Designing a helical minibinder against a Spodoptera galectin

How does a binder grip a surface that offers so few large side chains? The site on this Spodoptera galectin, whose sequence may represent a single domain, has strand glycines, G29 and G30, near the methionines M89 and M132. Around them lie loops with exposed backbone and the acidic residues D5 and D130. The binder, 94 residues long, faces this mixture with helices 1 and 2.

The target sequence: MTTVDTPVVPYTGIIPGGMYPGRIIKVKGGISPSANRFSTNFKCGGSDDNAFHFNPRFGDQCIIRNAYIHGSWGTREASGGMPLAVGGMFEIVFHCHHDCFQVSVNGKHFCDFPHRLPYHRITHLMVDGDIMIQQITFEGPKPPLEIAKFVASTAAV

The starting binder: RRRRRRRRRRVERLLQFYEFFIAMVERLLSRGDRERARELVEQFDRYLDRAARQRRRRRRRRRREEDSDDEEEEEEEIEEFARRYIRRVRRVLQ

This is the structural model for those sequences.
């Protein structure tokens, strides 16, 4: 488990050990009372690709999910309402599974986001917008090296 | 009554967020992380400016009727406390 304590926003950092099924990333903090929006982004290094853009929008009272692939945004997902409040605290948990990201907001399941890019391409976490971050944690047991090699070889098409 | 509850919520959210900010700055200062503390203070100063702009927009929407000064004054007092805290932290960090 790796912890980033009180980083300044905008934040960009390498995801220690990368992204794999079983990986859990938690972002905890506070939402400015004057907030308009913020985002968490799973970025693919060496490109402009954004595998998972998770974007609470307080003006629209929804959380937009999308991906930026080969220079364009895909189809936005906007269901589920707005479980966050300006001026409130938040904990968003991203749990990587083989087929999707499972996202919980303040302890309750919010959405599943099917992978649009291979999760192993994800190298960085970026967080930006009208929030202050108390802590980011990177956890979830890494698979033993032999299992990781097997999973990577079978994930090819 | 709905207007009063909405303003009371806003004041409570301001207090919660400012207490959160202060706790973060104090944690950084106690660890000697002066650079992050400075950066966090600058980030918070920008949020205070945005909050002030939003408060001015709310006043314009009220069409300059005579206001209840108590709740708007409370928000301004909390903001001024936060600005005084920021000035104190900046002096410590010099």
């Amino acid at each position: 488990m790796t912890t980033v304590d009180t980083p300044v926003v905008p934040y960009t950092g390498i995801i220690p050990g990368g992204m794999y099924p079983g990986r859990i990333i938690k972002v905890k903090g506070g939402i400015s009372p004057s907030a308009n929006r913020f985002s968490t982004n799973f970025k693919c290094g060496g490109s402009d690709d954004n595998a998972f853009h998770f974007n609470p929008r307080f003006g629209d009272q929804c959380i937009i999910r999308n991906a930026y692939i080969h220079g364009s945004w895909g189809t936005r997902e906007a269901s589920g309402g707005m479980p966050l409040a300006v001026g409130g605290m938040f904990e968003i948990v991203f749990h990587c599974h083989h087929d999707c990201f499972q996202v919980s907001v303040n302890g309750k399941h919010f959405c599943d986001f099917p992978h649009r890019l291979p999760y192993h391409r994800i190298t960085h976490l970026m967080v930006d917008g009208d929030i202050m971050i108390q802590q980011i944690t990177f956890e979830g047991p890494k698979p033993p090296l032999e299992i990781a090699k097997f999973v990577a070889s079978t994930a090819a098409v | 009554r709905r207007r009063r509850r909405r303003r009371r919520r806003r004041v409570e959210r301001l207090l919660q967020f400012y207490e959160f900010f202060i706790a973060m700055v104090e944690r950084l200062l106690s660890r000697g992380d002066r650079e992050r503390a400075r950066e966090l203070v600058e980030q918070f100063d920008r949020y205070l400016d945005r909050a002030a702009r939003q408060r001015r927009r709310r006043r314009r929407r009220r069409r300059r009727e005579e206001d209840s000064d108590d709740e708007e004054e409370e928000e301004e007092e909390i903001e001024e406390f936060a600005r005084r805290y920021i000035r104190r932290v900046r002096r410590v960090l010099q």

Every structure and every effect on binding here is a computed prediction, and none has been measured. Each candidate is compared with the parent sequence, the best design up to that point. Edited residues belong to the binder, and the partners they touch belong to the target.

Candidate 1. We begin with F17M in helix 1, where the phenylalanine lies against G30, I31, S32, P33 and M132. The candidate ranks far lower, with no reliable placement on the target. Methionine is also hydrophobic, but probably cannot stand in for a broad, rigid ring.

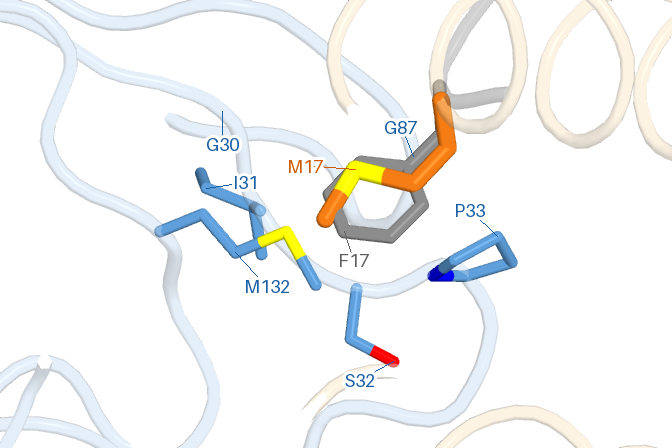
F17M beside target G30, I31, S32, P33 and M132, with the old side chain gray, the new one orange and target residues blue. Here and below, any dashes link polar atoms that lie close in one sampled model; only those that persist from model to model count as bonds in the text.

Candidate 2. Q16Y replaces a helix 1 glutamine that rests on M89. This edit is predicted to diminish binding. The binding mode becomes uncertain, so we have no contacts to explain the loss.

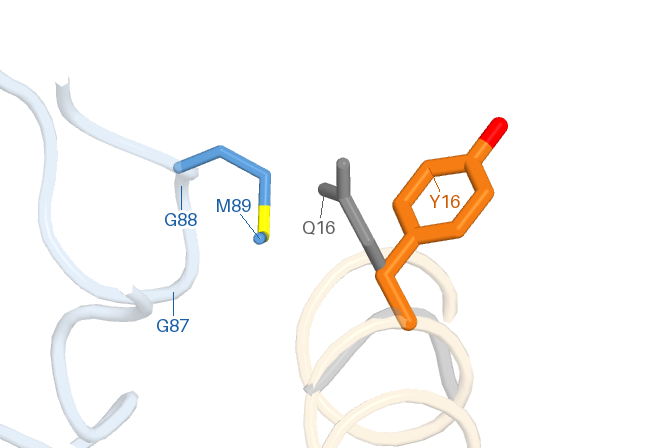
Q16Y with target G87, G88 and M89.

Candidate 3. Next come Q43L and R50K in helix 2. Q43 hydrogen-bonds to the I131 backbone and touches M132, while R50 contacts S34 and forms a salt bridge with D130. The pair ranks lower, and no dependable complex emerges. Leucine's side chain cannot hydrogen-bond and lysine has less reach than arginine, so either could be responsible.

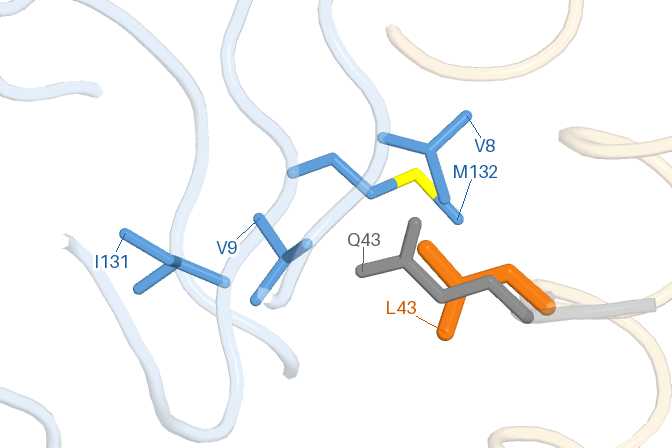
Q43L with target V8, V9, I131 and M132.

Candidate 4. R31M changes a helix 1 arginine paired with D5, and A51K changes a helix 2 alanine that only grazes S34. Predicted binding diminishes, again without a trustworthy pose. Losing the charge opposite D5 is a plausible cause, though the added lysine may contribute.

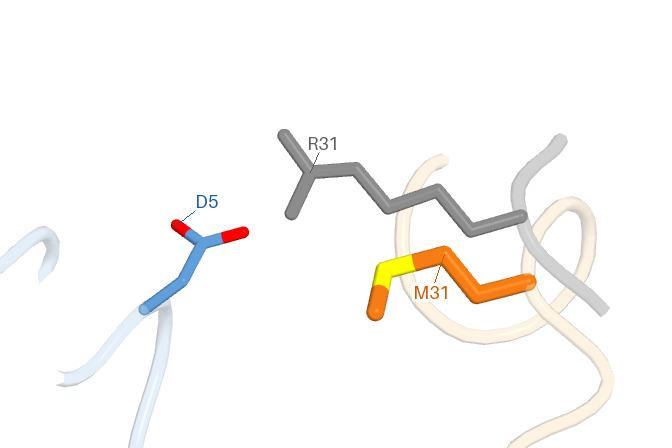
R31M with target D5.

Candidate 5. F17E returns to the ring that covers G30 through P33 and M132. It is predicted to diminish binding sharply, and the binder's position is unresolved. With both methionine and glutamate faring badly, the aromatic surface itself seems to matter.

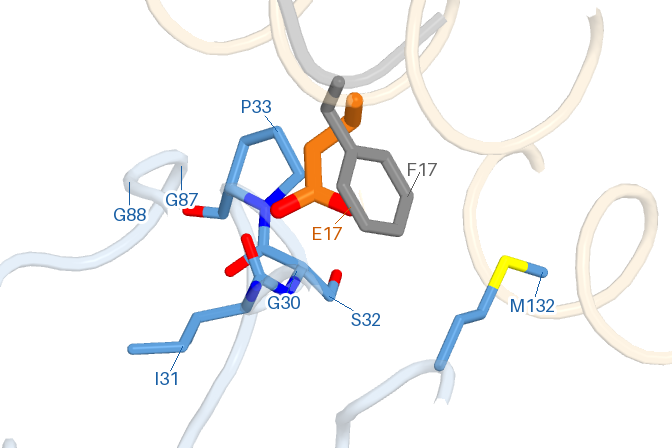
F17E, laid onto the earlier design's pose, with target G30 through P33, G87, G88 and M132.

Candidate 6. L28F enlarges a helix 1 leucine that sits against T6. The result ranks far below the parent sequence. A ring may be too bulky here, but without a credible pose that remains a guess.

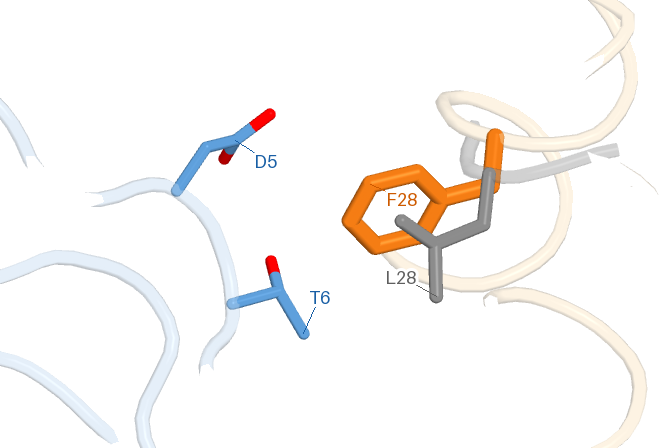
L28F with target D5 and T6.

Candidate 7. Now we combine R31K and Y47L. R31 pairs with D5, while Y47, in helix 2, contacts S32, D130, I131 and M132 and hydrogen-bonds to the backbone of G129 and I131. Together they are predicted to boost binding greatly, and both enter the parent sequence. K31 keeps the salt bridge, and L47 lies against D130 and M132 without the tyrosine's hydrogen bonds. Binder L40 gains contact with T6, while R50 loses its packing on S34. A smaller residue at 47 may let helix 2 settle better, but neither edit can be credited alone.

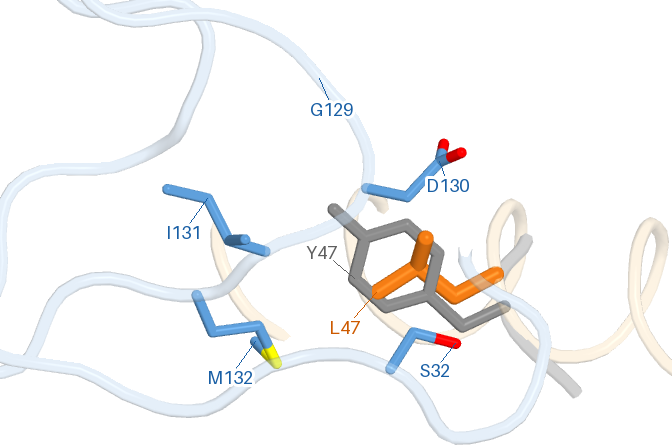
Y47L with target S32 and G129 through M132.

Candidate 8. L40N puts an amide in place of a helix 2 leucine touching T6 and M132. It ranks higher and is carried forward. Asparagine stays against M132 and hydrogen-bonds to the T6 backbone, while binder R36 also comes to rest on T6. The gain likely comes from giving exposed backbone a polar partner.

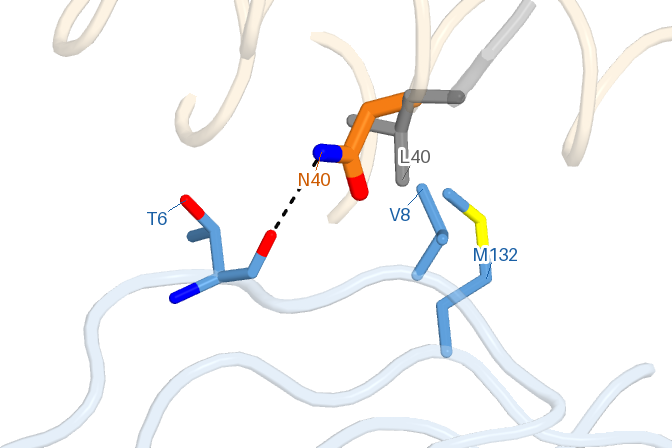
L40N with target T6, V8 and M132.

Candidate 9. F44L shrinks a helix 2 residue that leans on M132. Predicted binding diminishes steeply. Leucine still reaches M132, but binder F20 loses that contact, R13 leaves V86, and F17 picks up G87. These shifts suggest that F44 helps hold helix 1 in position.

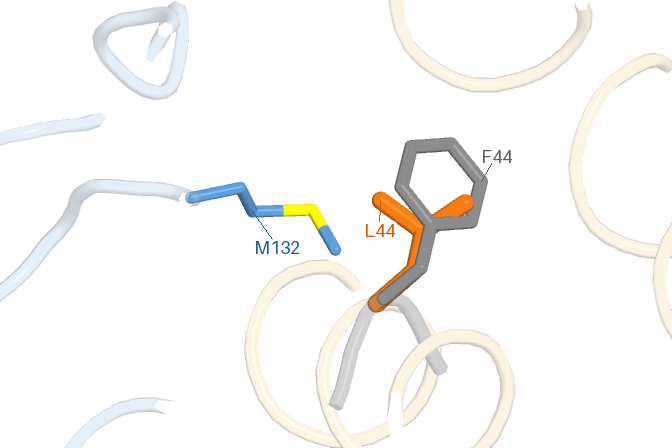
F44L with target M132.

Candidate 10. Here we have F20T and N40V. F20, in helix 1, spans G29, G30, M89, M132 and Q134, and N40 bonds to the T6 backbone and touches M132. This candidate ranks much lower. Threonine retains only M89 and Q134, and valine merely brushes T6 and M132. Binder Q43 also loses its packing on V9, while R13 gains G87. Uncovering the glycines and losing the hydrogen bond could both be costly.

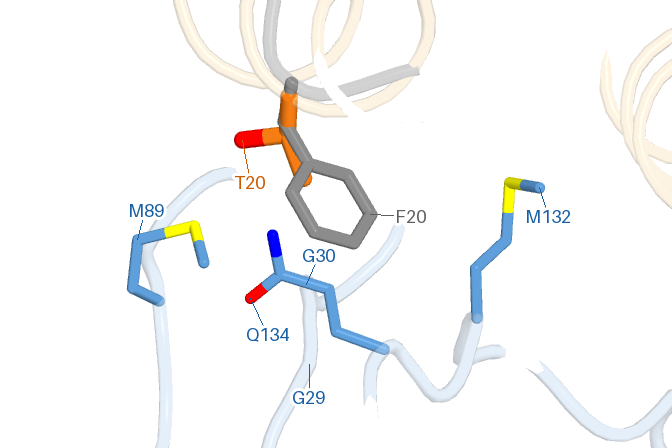
F20T with target G29, G30, M89, M132 and Q134.

Candidate 11. F20V changes the same ring over G29 and G30, and K31L changes the lysine paired with D5. The combination is predicted to diminish binding greatly. Valine, like threonine, reaches only M89 and Q134. L31 finds no lasting partner, and binder R36 slips off T6. Lost coverage and the lost salt bridge are both likely contributors.

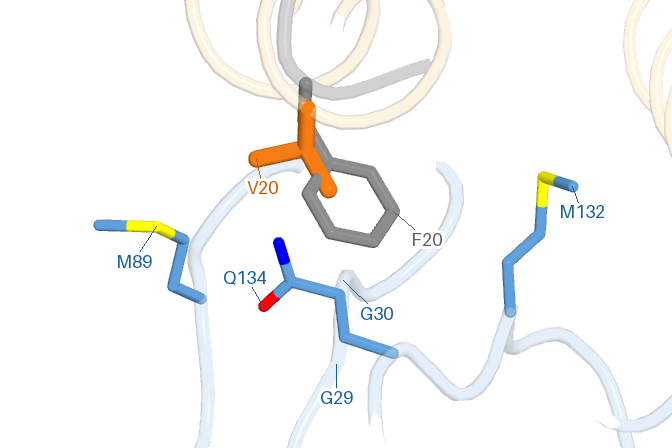
F20V with target G29, G30, M89, M132 and Q134.

Candidate 12. F20W enlarges that ring, while L28S shortens the leucine on T6. They rank far lower. Tryptophan covers the glycines and both methionines but misses Q134, and serine hardly reaches T6. Binder R27 loses a salt bridge to D5, and N40 loses M132. Every replacement of F20 has come with a second edit, so the case for phenylalanine is suggestive rather than settled.

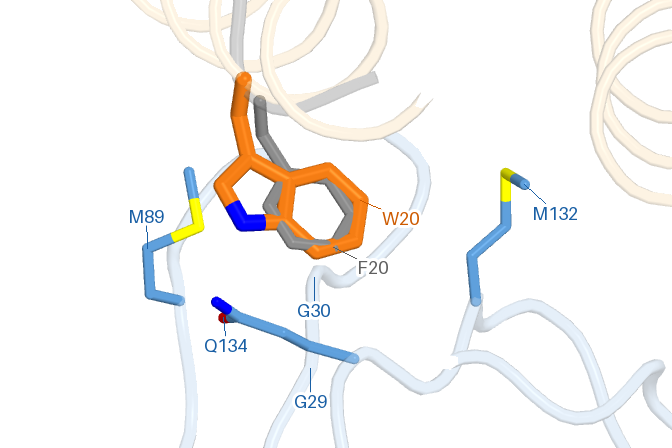
F20W with target G29, G30, M89, M132 and Q134.

Candidate 13. Q43K edits a glutamine that now hydrogen-bonds to the backbone of V9 and I131 and lies against V9 and M132. It is predicted to boost binding and joins the parent sequence. Lysine keeps both interactions with V9, gives up I131 and M132, and bonds to the G129 backbone. Its long, charged side chain probably suits the carbonyls of these loops, which the earlier leucine could not satisfy.

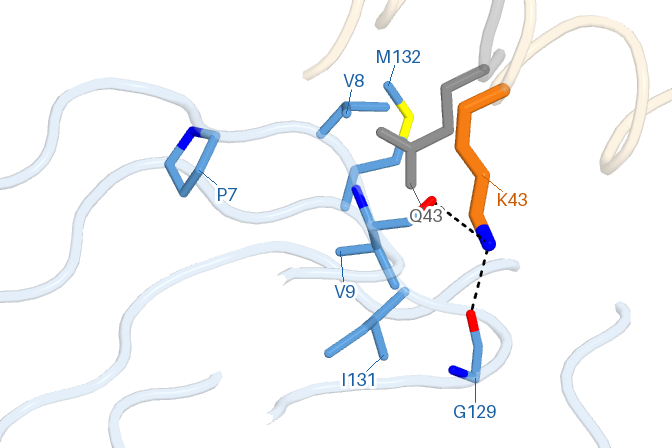
Q43K with target P7, V8, V9, G129, I131 and M132.

Candidate 14. E39M replaces a helix 2 glutamate resting on V8. The ranking is essentially unchanged, so the parent sequence stays. Methionine makes the same contact, and its greater hydrophobicity brings no apparent benefit.

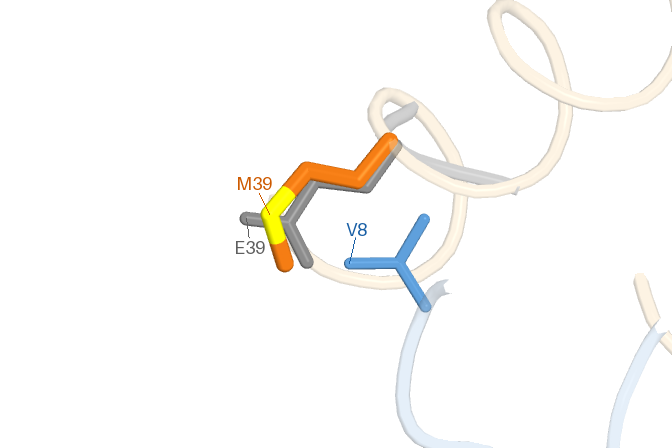
E39M with target V8.

Candidate 15. E39Q removes the charge from that same neighbour of V8. Predicted binding holds about level, and E39 is retained. Glutamine also rests on V8, suggesting that this contact depends on the carbon stem all three residues share.

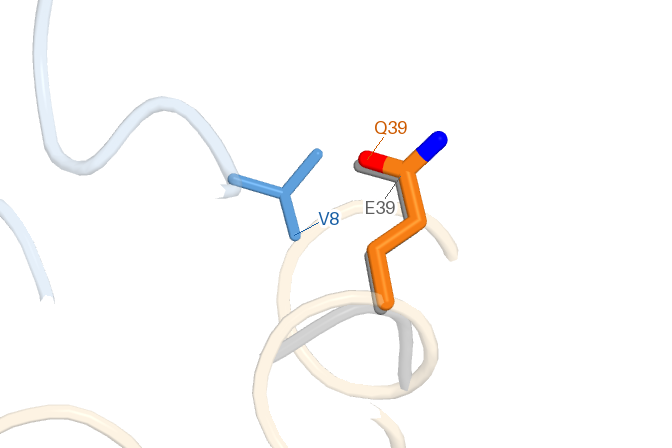
E39Q with target V8.

The best design overall is candidate 13, which carries R31K, L40N, Q43K and Y47L. It ranks far higher than the start, and its interface is predicted with confidence.

The final binder: RRRRRRRRRRVERLLQFYEFFIAMVERLLSKGDRERARENVEKFDRLLDRAARQRRRRRRRRRREEDSDDEEEEEEEIEEFARRYIRRVRRVLQ

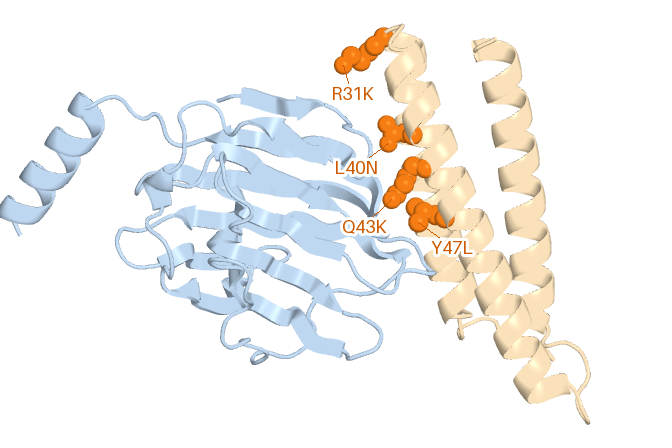
The final complex, with the target pale blue, the binder pale orange and side chains that differ from the start as orange spheres.

So what does this target want? The predictions favor an aromatic centre: F17 over target G30 through P33, F44 against M132 and, less certainly, F20 across the glycines. They favor leucine at 28 and, on evidence from a paired edit, leucine at 47.

Around that centre, they favor N40 and K43 as partners for loop backbone, and the best design keeps positive charges at 31 and 50, facing target D5 and D130. Position 39 tolerates each side chain tried. The predictions argue against trading away the central phenylalanines, adding rings at 16 or 28 and, more tentatively, making positions 31, 40 or 43 hydrophobic.